Biochemist: The target is the bacterial toxin Doc (death on curing protein): MSFTVVILHSAKIHLKDLKSYLTRQFSSATWQATYEQLKQAIRRLETQPYVGSIPEEIETLNLSQYRQVICGMNRIIYEVRDQTVYIHIIVDTRKNLQALLLKNLIQ

The starting antibody Fv, numbered sequentially along each chain, is: VH: QVQLQQSGAEVKKPGESLKISCEASGYNVNSSGIGWVRQMPGKGLEWMGIIYWHDGKTRYSPPFQGQVTITADRSITTAYLEWSSLKASDTAMYYCARSETFFFTDEFDPWGQGTLVTVSS VL: DIQMTQSPDSLAVSLGERATINCESSQTLSEDDDDVDYLAWYQQKPGQPPKLLISWADTRASGVPDRFSGSGSGTSFTLTISSLQAEDVAVYYCQQALQPPVTFGQGTRLEIK

Predicted starting complex, target first:
């Protein structure tokens, strides 16, 4: 069974920020490798959308519709609805996920 | 491995119909499309249009709107480019190419091997 | 429609020397943010289909040698081959990916001097 993947505007902004950060603080080669890893992780969700776990820090907030997959130093936060995978967040694993999700809901 | 396999070369006469194919394999097609690109002899690349696998939606470059028809059969992951009446000016190499839509770019990777269409009297 | 203009139309460069190909767009290829230009570069060797070299103006595709680099922003972009090799003889195309219809530059033919 195959799912359609949609990269939401918020995740595109996160990815652009990640590109800028990695290129400036490390190298374009680091960004290139990270970008390839992220593509592969997202492509996996087309066939294995439920492979991700529910992040523990948001499980108690009644936000269990969100799942995560870890990709190197980053995580991809997504939601599965009606055979579509919505990519909400692409950020460093140390970022406060609860704050990011609440900000998106309030805005 | 990701592959786009195109149908073989064609030699046709003006006025004949033609339907060439592009079979996708080795990846999940759902979040992608198949674009068609024309290259006339000795000339550059011209985007003709695209079809998206998920919903069958098409988009054509203005010069090709109404001149060709792009279709797809998801059950065999094959896209098609069709002319109802070929002209000698349709002589060209025709490429299909995968357009990924994940990362907000309409870049093409990979490309099929090409189908040479020769239309002459 | 966004017009893409390459320069020069052709060039000849000695083995081991730097090759520079320019691409200019009729409008800015970035959104109102700062870091991503929707510009791709392709290589088409004789008798072969095009091959993606560069995404986002500066990000090499998988398997592309590091002698290929992309730079530029806004409306002006450059593909650089830092040390030309014989296998780099090809026609090079830029392509905007900002909005349909997708458009390519007219191509730049690169030869060994």
């Amino acid at each position: 069974m195959s799912f359609t993947v949609v990269i939401l505007h918020s995740a595109k902004i996160h990815l652009k920020d990640l590109k800028s950060y990695l290129t400036r603080q490390f190298s374009s080669a680091t960004w290139q490798a990270t970008y390839e890893q992220l593509k592969q992780a997202i492509r996996r969700l087309e066939t294995q959308p439920y492979v991700g776990s529910i992040p523990e820090e948001i499980e108690t907030l009644n936000l269990s519709q969100y799942r995560q997959v870890i990709c190197g130093m980053n995580r991809i936060i997504y939601e599965v609805r009606d055979q579509t995978v919505y990519i909400h967040i692409i950020v460093d694993t140390r970022k406060n996920l609860q704050a990011l999700l609440l900000k998106n809901l309030i805005q | 491995q990701v592959q786009l396999q195109q149908s073989g070369a064609e030699v046709k006469k003006p006025g004949e119909s033609l339907k060439i194919s592009c079979e996708a394999s080795g990846y999940n097609v759902n979040s992608s499309g198949i674009g068609w690109v024309r290259q006339m002899p000795g000339k550059g690349l011209e985007w003709m249009g695209i079809i998206y696998w998920h919903d069958g939606k098409t988009r054509y470059s203005p010069p090709f709107q109404g001149q060709v028809t792009i279709t797809a059969d998801r059950s065999i992951t094959t896209a098609y480019l069709e002319w109802s009446s070929l002209k000698a000016s349709d002589t060209a190499m025709y490429y299909c190419a995968r357009s990924e839509t994940f990362f907000f770019t309409d870049e093409f990777d990979p490309w099929g091997q090409g189908t040479l269409v020769t239309v002459s009297s | 429609d966004i017009q893409m203009t390459q320069s020069p139309d052709s060039l000849a460069v000695s083995l081991g020397e730097r090759a520079t190909i320019n691409c200019e767009s009729s409008q800015t290829l970035s959104e109102d943010d700062d870091d991503v230009d929707y510009l791709a570069w392709y290589q088409q060797k004789p008798g072969q289909p095009p091959k993606l070299l560069i995404s986002w103006a500066d990000t090499r595709a998988s398997g592309v040698p590091d002698r290929f680099s992309g730079s530029g922003s806004g409306t002006s972009f450059t593909l650089t081959i830092s040390s030309l090799q014989a296998e780099d003889v090809a026609v090079y195309y830029c392509q905007q990916a900002l909005q349909p219809p997708v458009t390519f530059g007219q191509g730049t033919r690169l030869e060994i001097k």

Structural biologist: All structures here are computed, and every verdict on binding comes from a prediction about the interface, not a measurement.

Biochemist: What happens with VH phenylalanine 103 to tryptophan, VL valine 36 to aspartate and VL tyrosine 38 to glutamate?

Structural biologist: VH Phe103, in CDR-H3, rests on the target's Leu15, Tyr35, Lys39 and Ile42; residues I name without VH or VL are always the target's. VL Val36 touches Lys16, and VL Tyr38 hydrogen-bonds to it. The mutant is predicted to improve binding and becomes the running best. The tryptophan spans Ile7, Lys39, Ile42 and Arg43, while the aspartate and glutamate form salt bridges with Lys19 and Lys16, respectively. Acids plausibly suit this lysine-rich helix, though the credit is shared.

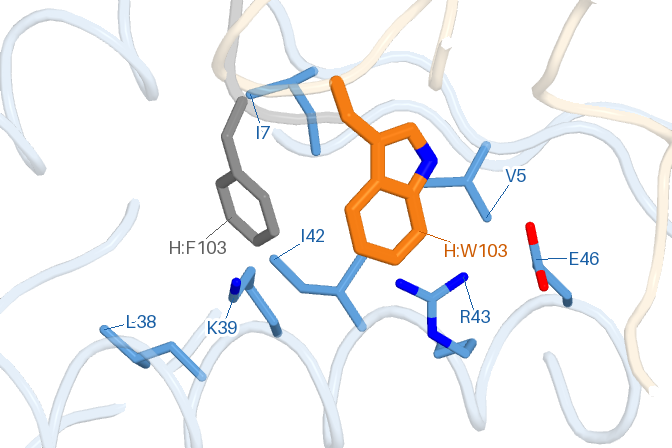
VH phenylalanine 103 (gray) to tryptophan (orange), with target residues in blue, including Ile7, Lys39, Ile42 and Arg43. Dashes in these pictures mark polar contacts in a single prediction; a bond that most other predictions lack is treated as absent in the text.

Biochemist: And VH asparagine 28 to proline, asparagine 30 to histidine, serine 31 to asparagine and phenylalanine 102 to tryptophan?

Structural biologist: The asparagines hydrogen-bond to Ser2, and the serine to Val5 and Glu46. The phenylalanine lies against Thr4 and Val6, pairing backbones with Ile7. This mutant is expected to be a stronger binder, so all four substitutions carry forward. The proline touches Thr47, the histidine hydrogen-bonds to Thr4, and VH Asn31 bonds to the backbone of Phe3 and Val5. The tryptophan covers Val5, Ile7, Ile42 and Arg43. Satisfying exposed backbone while burying nonpolar surface probably helps.

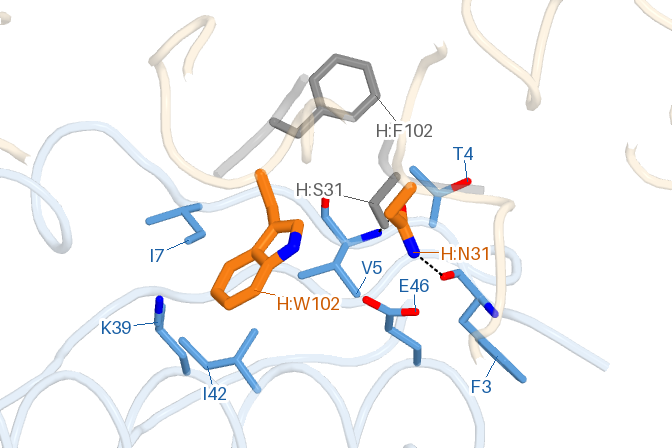
VH phenylalanine 102 to tryptophan and serine 31 to asparagine, near target Phe3, Val5, Ile7 and Ile42.

Biochemist: What about VH threonine 105 to glutamate, VH glutamate 107 to valine and VL leucine 98 to tyrosine?

Structural biologist: None has a lasting target contact. The mutant is predicted to weaken binding and is dropped. The replacements make none either, so contacts don't explain it.

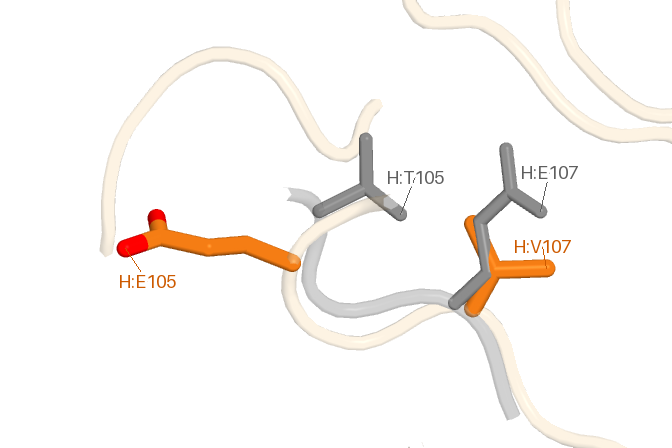
VH threonine 105 to glutamate and glutamate 107 to valine, with no target residue close enough to draw.

Biochemist: Take VH histidine 30 to arginine, with VL aspartate 35 to leucine, threonine 59 to leucine and serine 62 to tyrosine.

Structural biologist: The histidine hydrogen-bonds to Thr4, and the threonine to Trp31. The aspartate grazes Lys16, the serine Glu36. By the model, this mutant is far less likely to bind, and the running best stays. No reliable pose emerges; losing those hydrogen bonds may contribute.

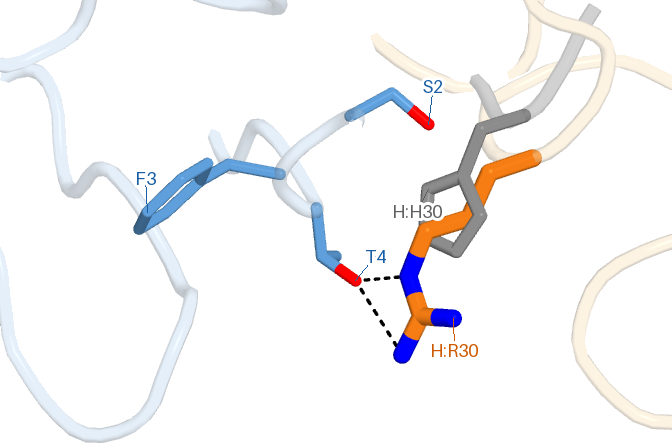
VH histidine 30 to arginine, beside target Ser2, Phe3 and Thr4.

Biochemist: Suppose VH histidine 30 to serine and tryptophan 102 to phenylalanine join VL aspartate 34 to glycine and aspartate 35 to arginine?

Structural biologist: The histidine sits on Ser2 and Thr4, the tryptophan on the Val5, Ile7 and Ile42 patch, and both aspartates near Lys16. The combination is predicted to be strongly deleterious and is discarded. Its placement is uncertain, but an arginine approaching lysines could be repelled.

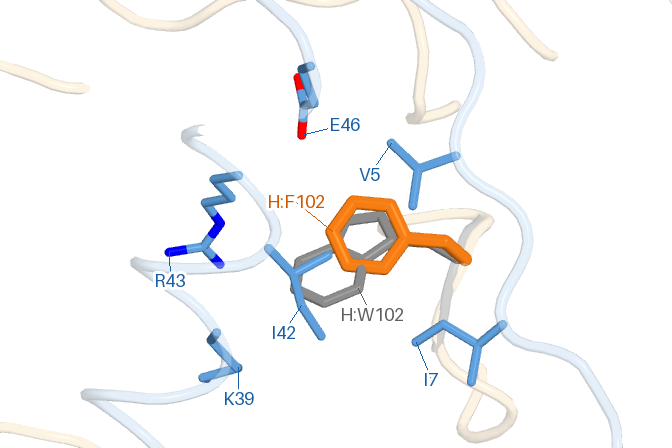
VH tryptophan 102 to phenylalanine, near target Val5, Ile7, Ile42 and Arg43.

Biochemist: How about VH proline 28 to alanine, VH glutamate 100 to isoleucine and VL aspartate 34 to asparagine?

Structural biologist: They respectively touch Thr47, form a salt bridge with Arg43 and contact Lys16. The substitutions are predicted to be neutral and aren't kept. The salt bridge disappears, but so does the glutamate's proximity to like-charged Glu46, perhaps offsetting it.

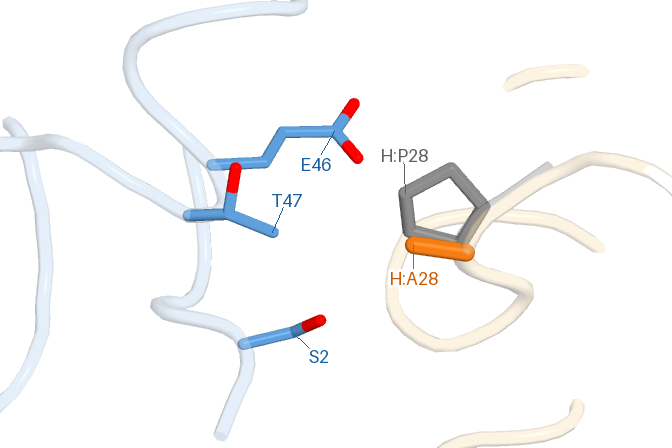
VH proline 28 to alanine, near target Ser2, Glu46 and Thr47.

Biochemist: And VH asparagine 31 to arginine, VH glutamate 100 to tyrosine and VL aspartate 33 to glycine?

Structural biologist: The asparagine bonds to the Phe3 and Val5 backbone, the glutamate pairs with Arg43, and the aspartate brushes His9. This is expected to be a much weaker binder, so nothing carries forward. The model cannot place it confidently. Since the glutamate was replaceable before, I suspect the asparagine, although tyrosine's bulk could also matter.

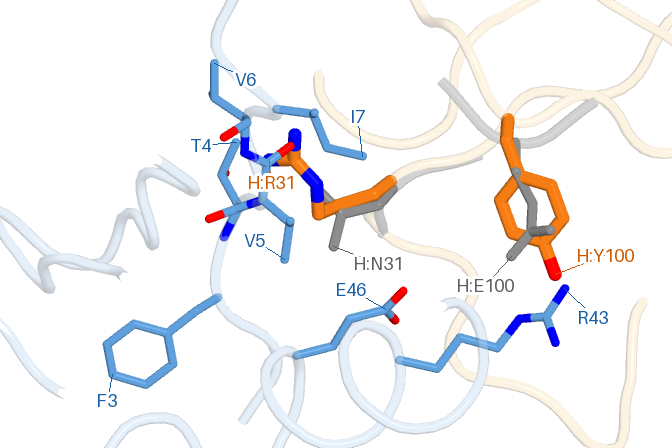
VH asparagine 31 to arginine and glutamate 100 to tyrosine, laid onto the earlier design's pose near target Phe3, Val5, Arg43 and Glu46.

Biochemist: What of VH tryptophan 103 to glycine, with VL aspartate 36 to asparagine, glutamate 38 to glutamine and serine 62 to arginine?

Structural biologist: The tryptophan now contacts Ile7, Leu15, Tyr35 and Lys39. The acids only skim Lys16, and the serine Glu36. Predicted binding is about unchanged, and the running best stands. Glycine loses the ring's contacts, while the asparagine meets Lys16 and the arginine Glu36. Either these compensate, or that ring matters less than its contacts suggest.

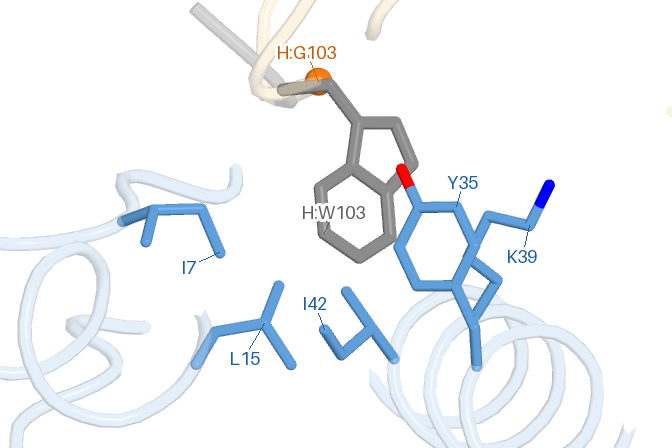
VH tryptophan 103 to glycine, facing target Ile7, Leu15, Tyr35 and Lys39.

Biochemist: Consider VH histidine 30 to alanine, VH asparagine 31 to valine and VL serine 62 to threonine.

Structural biologist: The VH pair hydrogen-bonds along Phe3, Thr4 and Val5; the serine hardly reaches Glu36. The mutant is predicted to impair binding severely and is set aside. It has no dependable pose, plausibly because alanine and valine side chains cannot hydrogen-bond.

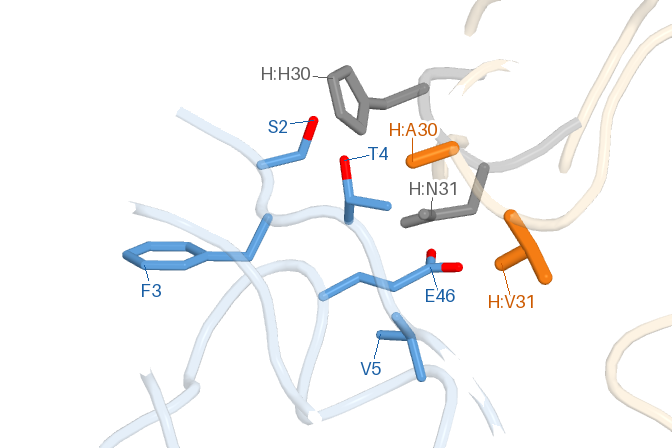
VH asparagine 31 to valine and histidine 30 to alanine, alongside target Ser2, Phe3, Thr4 and Val5.

Biochemist: What about VH phenylalanine 104 to tyrosine, with VL aspartate 58 to tyrosine and serine 62 to arginine?

Structural biologist: The phenylalanine leans on Ile7 and Lys12, the aspartate pairs with Lys19, and the serine lies near Glu36. These substitutions are predicted to weaken binding greatly and aren't retained. VH Tyr104 loses Ile7, and VL Tyr58 trades the salt bridge for packing on Lys19 and Thr23. Either could be costly.

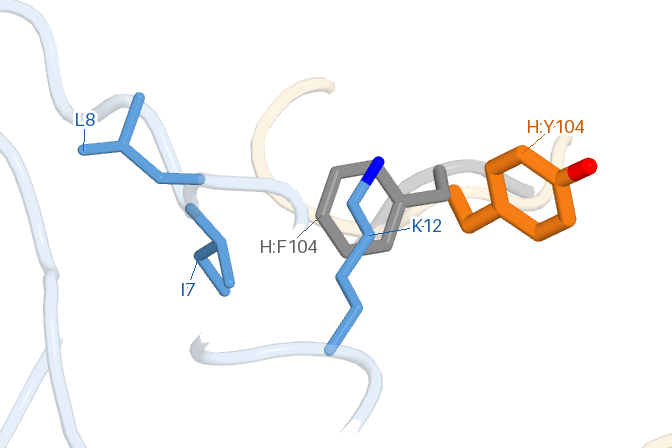
VH phenylalanine 104 to tyrosine, near target Ile7, Leu8 and Lys12.

Biochemist: And VL aspartate 33 to leucine, aspartate 36 to tryptophan and tryptophan 56 to tyrosine?

Structural biologist: The aspartates lightly touch His9 and Lys16, respectively; VL Trp56, in CDR-L2, nestles against Leu15, Lys19 and Trp31. The mutant is less likely to bind, by the model, so the running best remains. The new tryptophan takes over that patch, and the tyrosine hydrogen-bonds to Tyr35. Relocating the ring while shedding negative charge seems a poor trade.

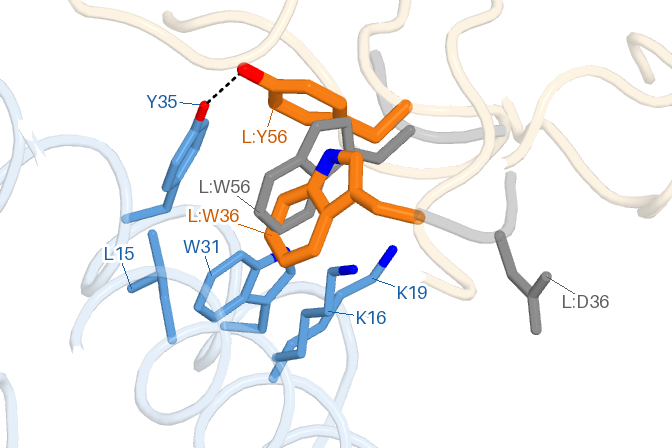
VL tryptophan 56 to tyrosine and aspartate 36 to tryptophan, near target Leu15, Lys19, Trp31 and Tyr35.

Biochemist: How does VH phenylalanine 104 to valine fare, with VL aspartate 58 to tyrosine and serine 62 to alanine?

Structural biologist: Again, the old residues meet Ile7 and Lys12, Lys19, and marginally Glu36. This set is predicted to be neutral and isn't adopted. Valine keeps Ile7 and Lys12 and adds Leu15. Both VL Tyr58 and VL Arg62 have now appeared in neutral mutants, suggesting that VH Tyr104 drove the earlier drop, perhaps through its bulk and hydroxyl.

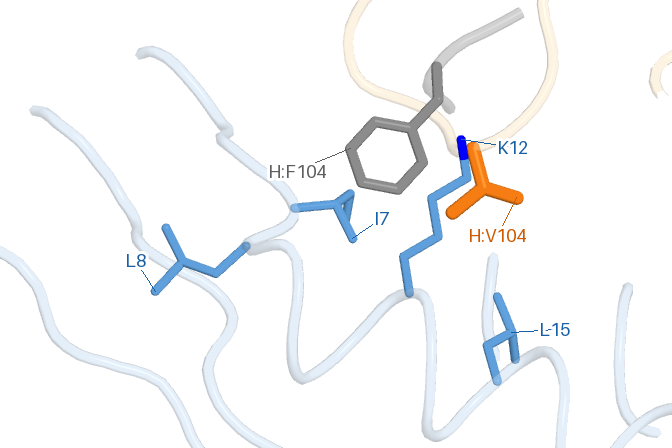
VH phenylalanine 104 to valine, near target Ile7, Lys12 and Leu15.

Biochemist: Take VH asparagine 31 to leucine, with VL aspartate 35 to tyrosine, aspartate 58 to glycine and serine 62 to isoleucine.

Structural biologist: The asparagine holds the target's backbone, VL Asp58 pairs with Lys19, and the others graze Lys16 and Glu36. The model makes this mutant much less likely to bind, and it is dropped. Its pose is unresolved. Leucine approximates asparagine's shape without its amide, again suggesting that hydrogen bonding matters there.

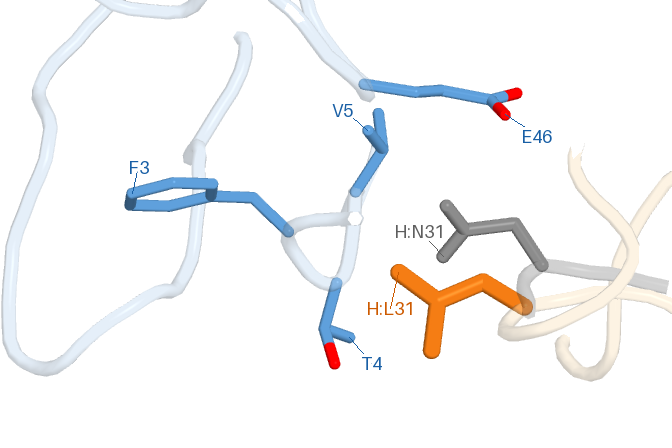
VH asparagine 31 to leucine, laid onto the earlier design's pose beside target Phe3, Thr4, Val5 and Glu46.

Biochemist: What about VH arginine 98 to histidine, with VL aspartate 33 to glutamate and glutamate 38 to valine?

Structural biologist: The arginine sits near like-charged Arg43; the acids brush His9 and Lys16. The mutant is predicted to be highly deleterious and isn't kept. No replacement holds a target contact, and VL Trp56 loses Trp31. Relieving repulsion ought to help, so the arginine or glutamate may support loop shape.

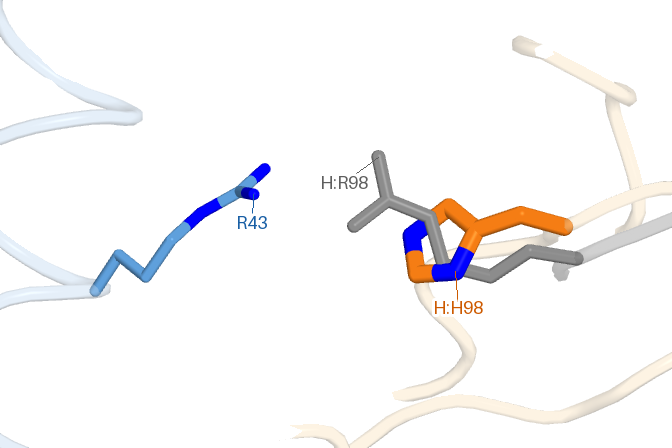
VH arginine 98 to histidine, near target Arg43.

Biochemist: And VH proline 28 to methionine, VH phenylalanine 104 to isoleucine and VL aspartate 35 to threonine?

Structural biologist: The proline rests on Thr47, the phenylalanine on Ile7 and Lys12, and the aspartate just reaches Lys16. This mutant is predicted to strengthen binding and becomes the running best. Methionine keeps Thr47, isoleucine adds Leu15 and Tyr35, and threonine touches Lys12 and makes a backbone hydrogen bond with Lys16. VL Glu31 gains a salt bridge with Lys12, and VH Glu100 with Lys39. A branched side chain may fit better, letting neighbouring loops settle.

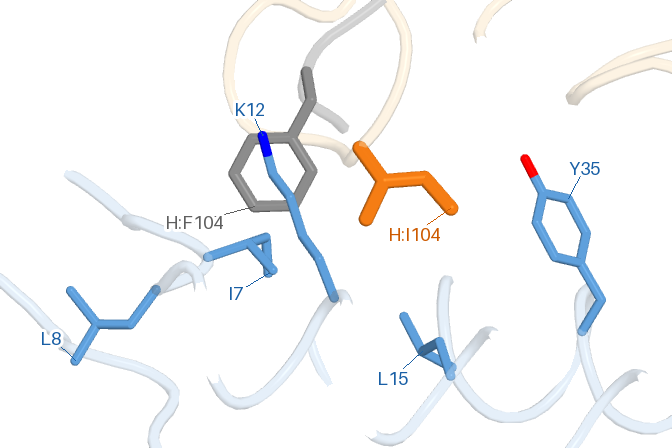
VH phenylalanine 104 to isoleucine, among target Ile7, Lys12, Leu15 and Tyr35.

Biochemist: Suppose VH methionine 28 to asparagine, histidine 30 to threonine and isoleucine 104 to phenylalanine accompany VL threonine 35 to aspartate?

Structural biologist: The methionine contacts Thr47, the histidine Ser2 and Thr4, the isoleucine its pocket around Leu15, and the threonine Lys12 and Lys16. The mutant is expected to be a far weaker binder and is discarded. Asparagine bonds to Ser2, but VH Thr30 loses the Thr4 hydrogen bond, phenylalanine only skims Leu15, and aspartate scarcely reaches Lys19. These losses probably add up.

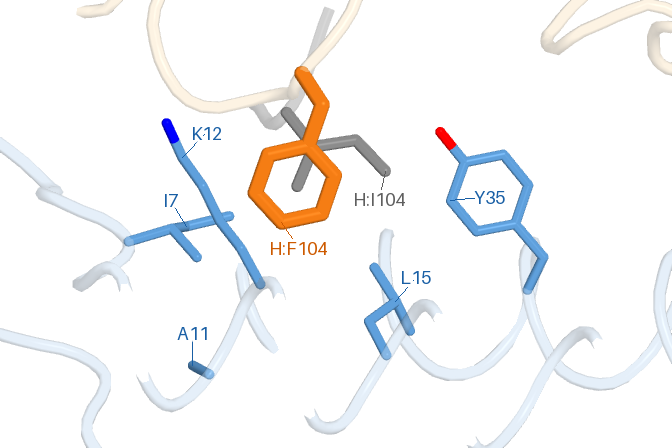
VH isoleucine 104 to phenylalanine, near target Ile7, Lys12, Leu15 and Tyr35.

Biochemist: Which design is best overall?

Structural biologist: The one with VH Met28, VH Ile104 and VL Thr35, confidently modelled and predicted to bind far better than the start: VH: QVQLQQSGAEVKKPGESLKISCEASGYMVHNSGIGWVRQMPGKGLEWMGIIYWHDGKTRYSPPFQGQVTITADRSITTAYLEWSSLKASDTAMYYCARSETWWITDEFDPWGQGTLVTVSS VL: DIQMTQSPDSLAVSLGERATINCESSQTLSEDDDTDDELAWYQQKPGQPPKLLISWADTRASGVPDRFSGSGSGTSFTLTISSLQAEDVAVYYCQQALQPPVTFGQGTRLEIK

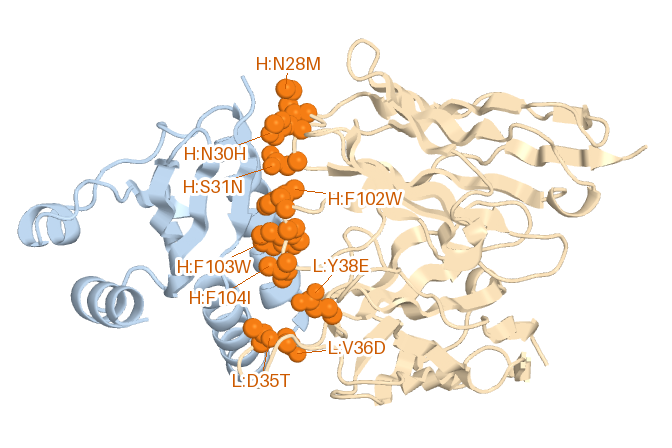
The whole final complex, target pale blue and binder pale orange, with side chains that differ from the start as orange spheres.

Biochemist: So what does Doc want from a binder?

Structural biologist: The predictions favor hydrogen-bonding side chains along its N-terminal segment, namely VH His30 and VH Asn31. They favor nonpolar cover around Ile7, Leu15, Tyr35 and Ile42, with tryptophan at VH 102 and a branched aliphatic at VH 104; VH Trp103 contributes contacts but seems more negotiable. VL Trp56 and VL Thr59 suit the Trp31 patch, and an acidic CDR-L1 complements Lys12, Lys16 and Lys19.

They disfavor mutants that replace VH His30 or VH Asn31, put tyrosine at VH 104, move the VL Trp56 ring or remove VH Arg98. Since substitutions always come in groups, each single-position preference remains an inference.